User: The target is a DUF6924 domain-containing protein from Nocardioides, possibly just one domain of it.

Target sequence: MDLDRIARHFSDGAMPLIRTDFSSDEGWQRLVGEVTKDSDGGDGEWYTPNLQPLSDRDFEGTTAETLATAWPRDSHGYVVLADSRSLQEAMAGGEVTVVFVDLCAEDEDAELGELYGNSFRCVAGEVASVEANLSIANVDFSEFAGSADHDGVLRGF

Starting minibinder, 71 residues: SKYKTVKLEGITAEEAKRIVSILKSPGSRIFPIRTPKGINLYVRMPEDEMAERLEKDDSPIAKRMLAALRQ

A model of the two together, with the target as the first chain:
């Protein structure tokens, strides 16, 4: 796996949705559908998340920590992981969650509470808003992470 | 001063990022909605502060937003 090439590909704006569990193709397809589907914005506008699914077995078992260790530090971006919990939730048909990972923070940002490799879990319905706010630097990663519910899941900001 | 909400429709992420850099403050609320035609950006903040900050920036998007504020 050439992570430098992959990281450069996604630095152009689309945020990767990385599959980390390969036990169920159906679970993956349902997960992708939940995360990338358009939704009504309340005034006739449709929300279209800027995500690109990536299904590559080299990422099997990847966590936020292992990804942050391997990811090129000069790439500056964010990644979304679909893990075993994500796929099981998608198969169950209830609330579906994914994991955002900060691969953008620099060493100097630690003084402000922004840490490279930090992560938080997020419901599928909030992914488009989180992606858009991060991509335009409107909301810091730590602000989203700190707004997660007591169970560690961000359900609204 | 009175709060105003101004909407920019179908702008690029780069344009939206520029507006955020100019206008983000404790007293502002900024809401991006990504659509197939680009980003729709809503900004709510005191009108006088919005105008003052936009007037200090010379970018085309800041000028566009200032014009929208004054309609």
């Amino acid at each position: 796996m050439d992570l430098d090439r992959i990281a450069r590909h996604f630095s152009d704006g689309a945020m990767p949705l990385i599959r980390t569990d390969f036990s169920s193709d159906e679970g993956w397809q349902r997960l992708v559908g939940e995360v990338t589907k358009d939704s009504d914005g309340g005034d006739g506008e449709w929300y279209t998340p800027n995500l690109q699914p990536l299904s590559d077995r080299d990422f099997e078992g990847t966590t936020a920590e292992t990804l942050a260790t391997a990811w090129p530090r000069d790439s500056h971006g964010y990644v979304v992981l679909a893990d075993s919990r994500s796929l099981q939730e998608a198969m169950a048909g209830g609330e579906v969650t994914v994991v955002f990972v900060d691969l953008c923070a620099e060493d100097e940002d630690a003084e402000l509470g922004e840490l490279y490799g930090n992560s938080f879990r997020c419901v599928a319905g909030e992914v488009a808003s989180v992606e858009a706010n991060l991509s335009i630097a409107n909301v810091d990663f730590s602000e989203f992470a700190g707004s997660a519910d007591h169970d560690g899941v961000l359900r609204g900001f | 001063s009175k709060y105003k909400t101004v909407k920019l429709e179908g702008i690029t992420a780069e344009e939206a990022k520029r507006i955020v850099s100019i206008l983000k403050s404790p007293g502002s609320r900024i809401f991006p909605i990504r659509t197939p035609k680009g980003i729709n950006l809503y900004v709510r903040m005191p009108e006088d502060e919005m105008a003052e900050r936009l007037e200090k920036d010379d970018s085309p998007i800041a000028k566009r937003m200032l014009a929208a504020l004054r309609q």

How does the binder sit?

Reply: Its first helix lays Ala16, Lys17 and Val20 against the target's Ile136. Its second strand, including Ile30, Pro32, Ile33 and Arg34, runs between the target's 131–138 stretch and the loop bearing Tyr47. Binder Lys7 and Tyr42 reach the target's Glu45. All structures and effects here come from computed predictions, not measurements.

User: Binder Arg34, on strand two, salt-bridges target Glu131 and hydrogen-bonds to Ser135, while binder Asn40, on strand three, grazes target Glu45. Is R34L/N40T predicted to hold the target more firmly?

Reply: No, less firmly, so the start remains the reference, our best design so far. Leu34 keeps a backbone bond to target Thr48 but loses both polar side-chain contacts. That may be the cost, though Thr40 could contribute.

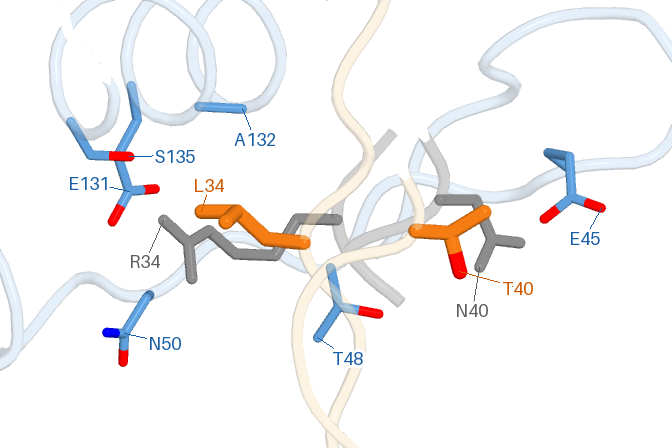
R34L/N40T near target Glu45, Glu131 and Ser135, with old side chains gray, new ones orange and target residues blue. Only one of the repeated predictions is pictured each time, with dashes for its possible hydrogen bonds; a bond that most other predictions lack is treated as absent in the text.

User: Ala13, in the binder's first helix, just brushes target Ile136. Does A13E enhance binding?

Reply: Yes, in the prediction, and it becomes the reference. The contacts don't explain why: Glu13 sits near the like-charged target Glu131, and binder Arg34 loses its bond to target Ser135.

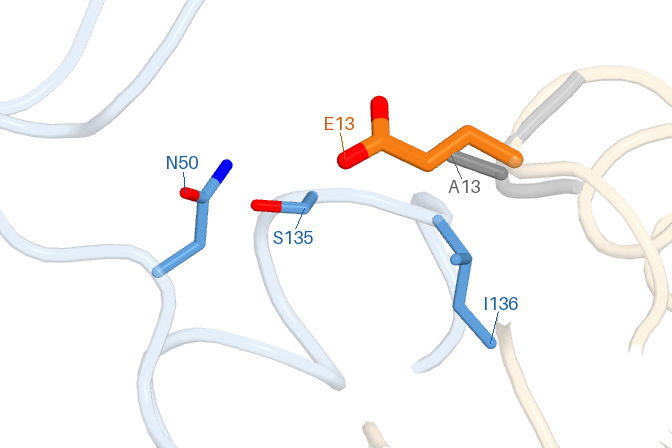
A13E with target Asn50, Ser135 and Ile136.

User: Binder Tyr42, on strand three, hydrogen-bonds to target Glu45. Is Y42R tolerated?

Reply: Yes, with predicted affinity about unchanged, so the reference stays. Arg42 finds no lasting contact, suggesting that bond is dispensable.

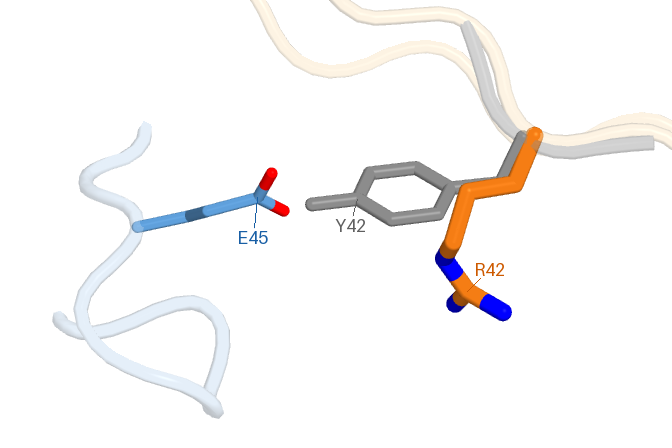
Y42R with target Glu45.

User: Binder Ala16 rests on target Ile136. Binder Pro32 nestles against target Ala132, Asn133 and Ile136, with a backbone bond to Tyr47. Can I order A16R/P32Y without losing binding?

Reply: No, predicted binding drops sharply, and the binder can't be placed reliably. Two larger side chains may crowd Ile136, but neither can be singled out.

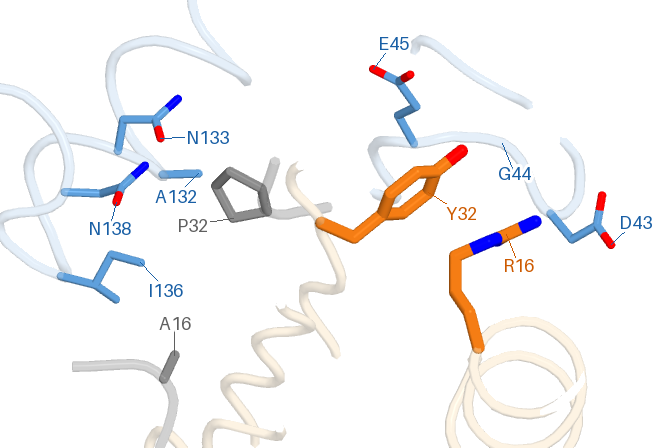
A16R/P32Y with target Ala132, Asn133 and Ile136.

User: The binder's loop residue Lys24 touches target Asn138 and bonds to its backbone, and binder Asn40 now hydrogen-bonds to target Glu45. Is K24M/N40W likely to strengthen binding?

Reply: No, it probably weakens it greatly, and no trustworthy pose emerges. Methionine cannot make lysine's hydrogen bond and tryptophan is much bulkier than asparagine, so either could be responsible.

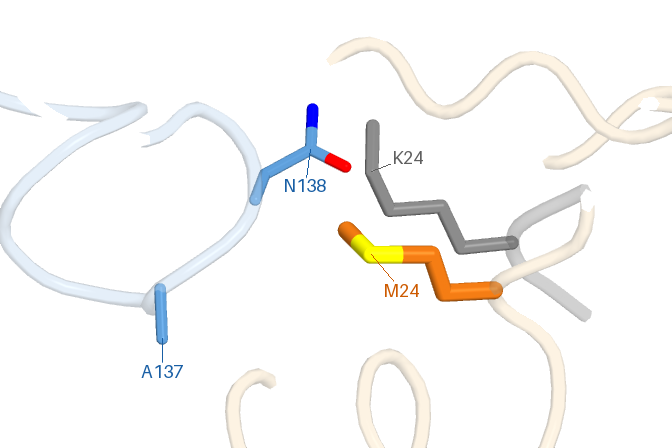
K24M with target Ala137 and Asn138.

User: Would you keep or drop P32E, at the proline lying against target Ala132, Asn133 and Ile136?

Reply: Drop it; predicted binding suffers badly, with no dependable pose. This patch plausibly needs proline's compact, nonpolar ring, which may also set the strand's shape.

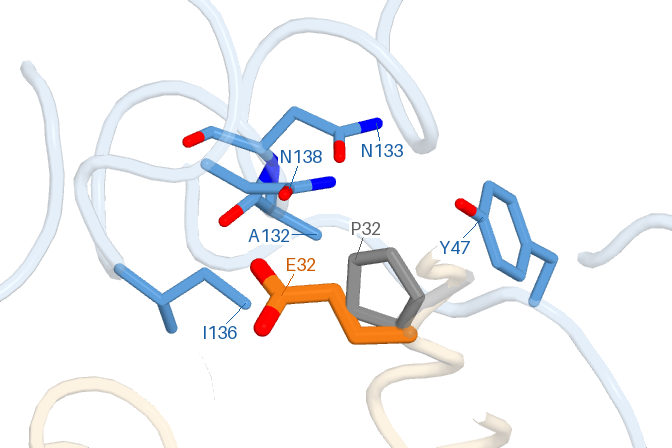
P32E, laid onto the earlier design's pose, with target Ala132, Asn133 and Ile136.

User: Binder Ile39, on strand three, skims target Ile136, which Pro32 also touches. Does P32Y/I39F grip more firmly than the reference?

Reply: No, far less firmly by prediction, and the placement is uncertain. Replacing the proline is again suspect, though Phe39's effect isn't isolated.

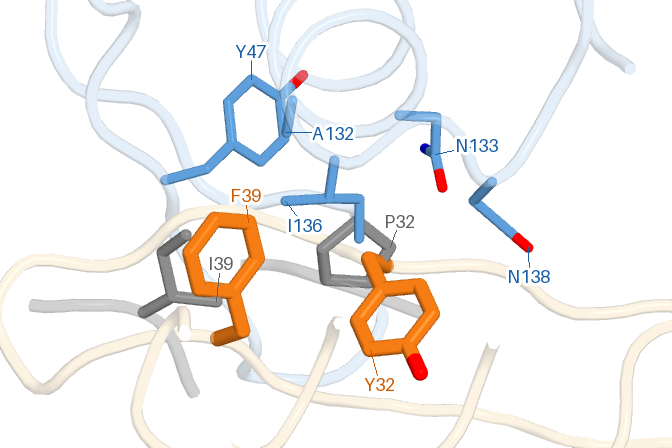
P32Y/I39F with target Tyr47, Ala132 and Ile136.

User: Binder Lys7, on strand one, salt-bridges target Glu45. Does K7R enhance binding?

Reply: No, modelled binding is essentially unaltered, and the reference stays. Arg7 makes the same bridge, so either positive side chain seems to serve.

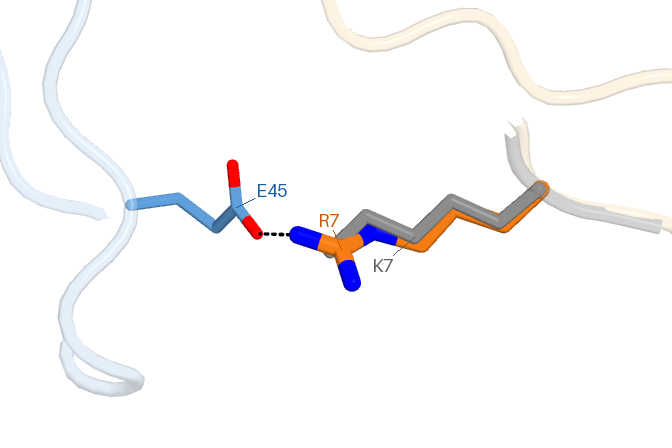
K7R with target Glu45.

User: Is P32L, with another nonpolar side chain facing target Ala132 and Ile136, tolerated?

Reply: No, much of the predicted affinity is lost, along with any reliable pose. Hydrophobicity alone seems insufficient, which points to proline's size or backbone constraint.

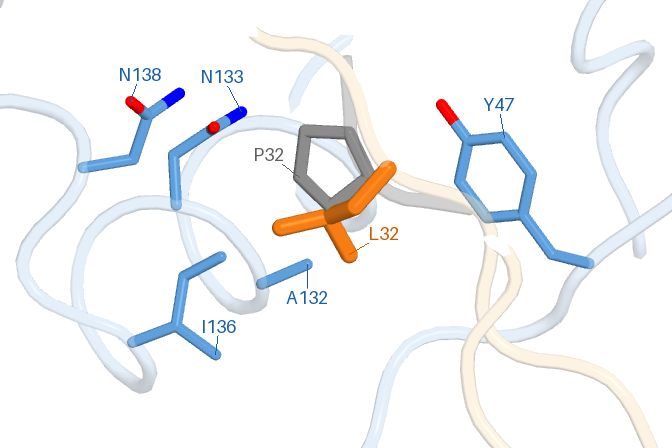
P32L with target Ala132, Asn133 and Ile136.

User: Binder Leu41, on strand three, only lightly touches target Ile136. Can I safely order L41Y?

Reply: No, binding is expected to fall steeply, and the pose is unresolved. So light a contact hardly explains that; perhaps the ring disturbs the binder's own packing.

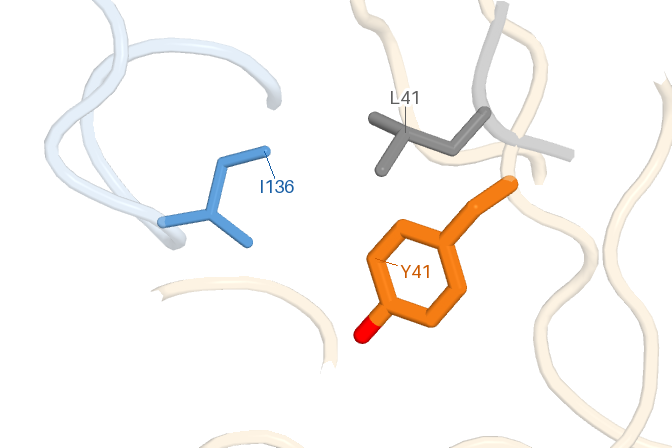
L41Y with target Ile136.

User: Binder Glu9, on strand one, lies near the like-charged target Glu45. Binder Arg34 bridges to target Glu131 and leans on Asn50. Is E9A/R34Q likely to strengthen binding?

Reply: No, it probably weakens it a great deal. Ala9 has no stable contact, while Gln34 hydrogen-bonds to Glu131 and shifts from Asn50 to target Ala132. Both Arg34 replacements lose the salt bridge, suggesting charge matters, but neither comes alone.

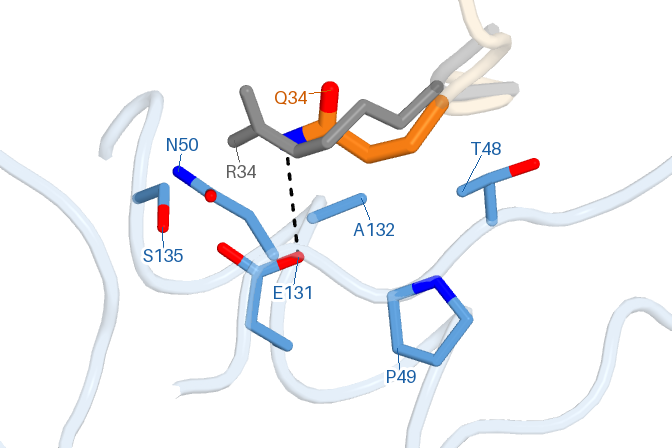
R34Q with target Asn50, Glu131 and Ala132.

User: Binder Ile33, on strand two, lies against target Gly41 and Tyr47. Keep I33Y or drop it?

Reply: Keep it; predicted binding improves, making this the reference, with Glu13 retained. Tyr33 still meets Tyr47, and its broad ring may cover that aromatic neighbor better.

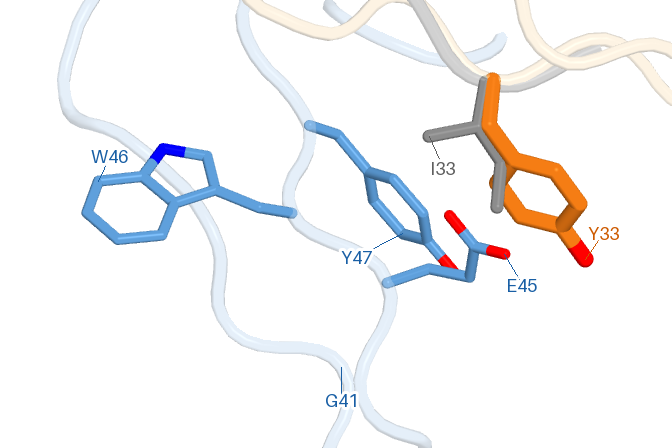
I33Y with target Gly41, Glu45 and Tyr47.

User: Binder Glu13 sits near target Glu131, and Val20, on the same helix, presses on target Ile136 and Asn138. Does E13A/V20S bind more firmly?

Reply: No, much less firmly in the model, although binder Tyr33 gains a bond to target Asp43. Ala13 and Ser20 only graze the target. Undoing the earlier gain and thinning the hydrophobic cover on Ile136 probably both count.

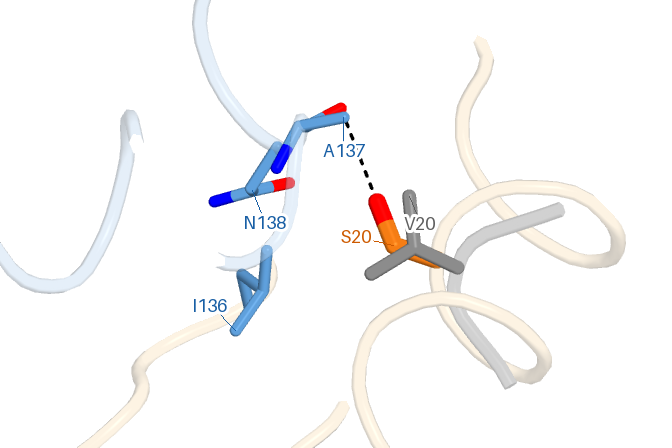
V20S with target Ile136, Ala137 and Asn138.

User: On the binder's second strand, Phe31 has no regular target contact, and Thr35 brushes target Glu45 and Trp46. Does F31Q/T35G enhance binding?

Reply: Yes, predicted binding improves, and both mutations join the reference. Gln31 just reaches target Asp43, and Gly35 has no lasting contact. That explains little, and neither earns the credit alone.

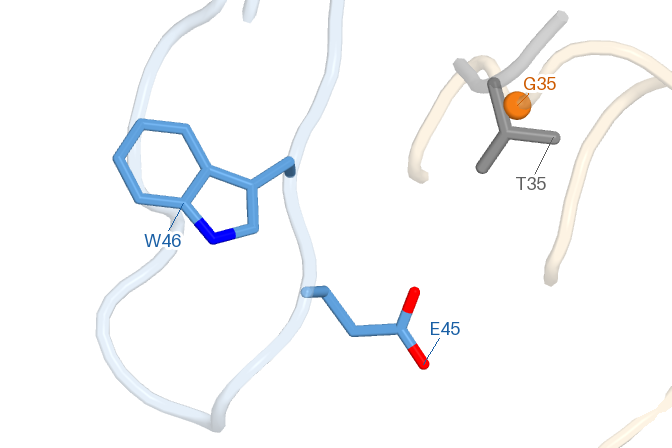
T35G with target Glu45 and Trp46.

User: Binder Asn40 now only skims target Glu45. Is N40V tolerated?

Reply: No, the predicted loss is large. Val40 settles against target Tyr47, while binder Lys7 and Tyr33 lose their contacts with Glu45. Asparagine may help organize that acidic loop in a way valine, threonine and tryptophan don't, though only valine appears alone.

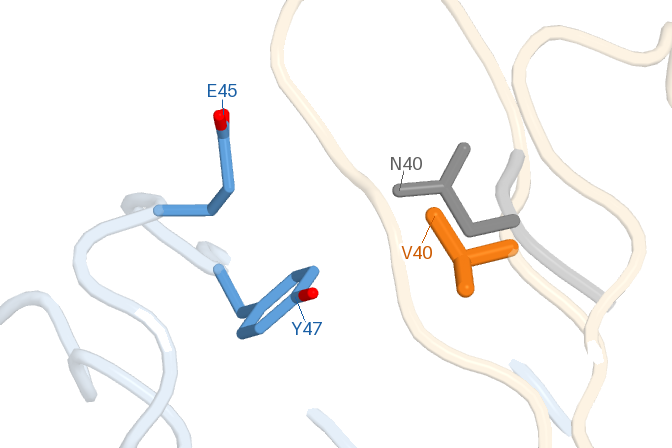
N40V with target Glu45 and Tyr47.

User: Binder Tyr33 now touches target Gly41, Glu45 and Tyr47 and bonds to Asp43, while binder Glu13 remains near target Glu131. Can I order E13Q/Y33I without losing binding?

Reply: No, binding likely drops. Gln13 gains a bond to the backbone of target Ser135, but Ile33 retains only Tyr47. That fits tyrosine's earlier advantage, though Gln13's share is unknown.

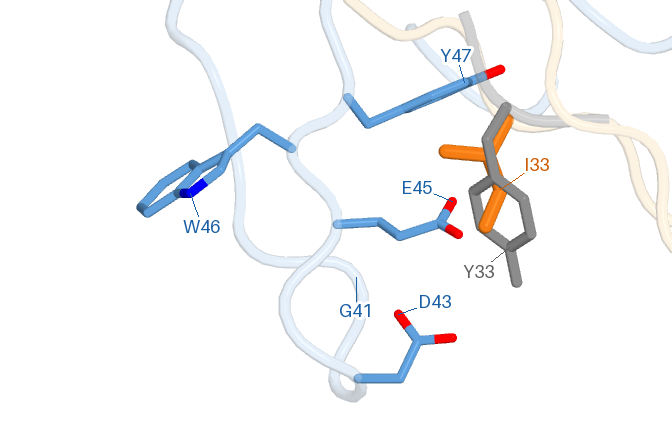
Y33I with target Gly41, Asp43, Glu45 and Tyr47.

User: Is L41F, at the leucine grazing target Ile136, likely to strengthen binding?

Reply: No, it probably weakens it severely. Phe41 makes no sustained target contact. Both aromatics fare poorly here, implicating the ring's bulk or shape rather than tyrosine's hydroxyl.

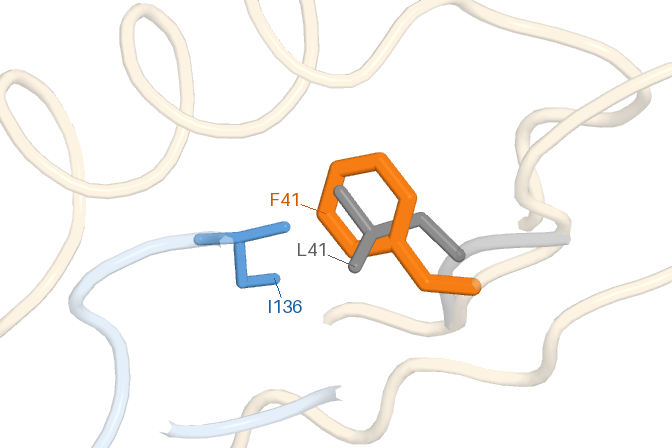
L41F with target Ile136.

User: Which design is best overall?

Reply: The one carrying A13E/F31Q/I33Y/T35G. It is predicted to bind far better than the start, with a confidently modelled interface.

Final sequence: SKYKTVKLEGITEEEAKRIVSILKSPGSRIQPYRGPKGINLYVRMPEDEMAERLEKDDSPIAKRMLAALRQ

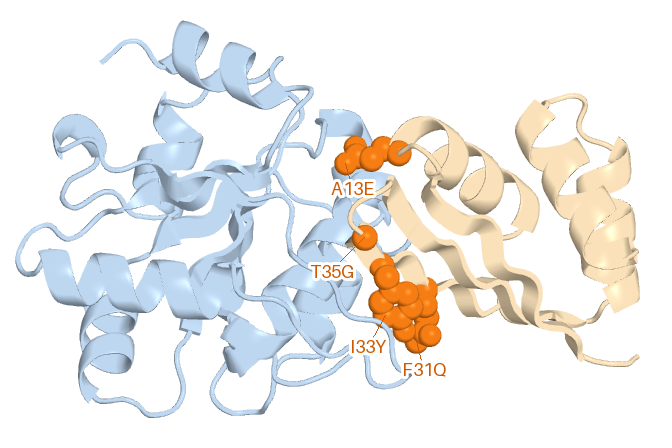
The whole final complex, with the target pale blue, the binder pale orange and side chains that differ from the start as orange spheres.

User: What does this target want from a binder?

Reply: The predictions favor compact, nonpolar cover around the target's Ile136, above all from binder Pro32, alongside Ala16 and Val20. They favor tyrosine at binder position 33, spanning the target's loop from Asp43 to Tyr47, and apparently a positive Arg34 opposite target Glu131. Binder Lys24 and the Ile30 backbone supply hydrogen bonds to target Asn138.

Near target Glu45, binder position 7 takes lysine or arginine, and the Tyr42 bond seems optional. Glu13 and the Gln31/Gly35 pair are favored for reasons the contacts leave open. The predictions argue against replacing Pro32, putting aromatics at 41 or swapping Asn40 for valine, and, on paired mutations only, against removing Arg34's charge or making Val20 small and polar.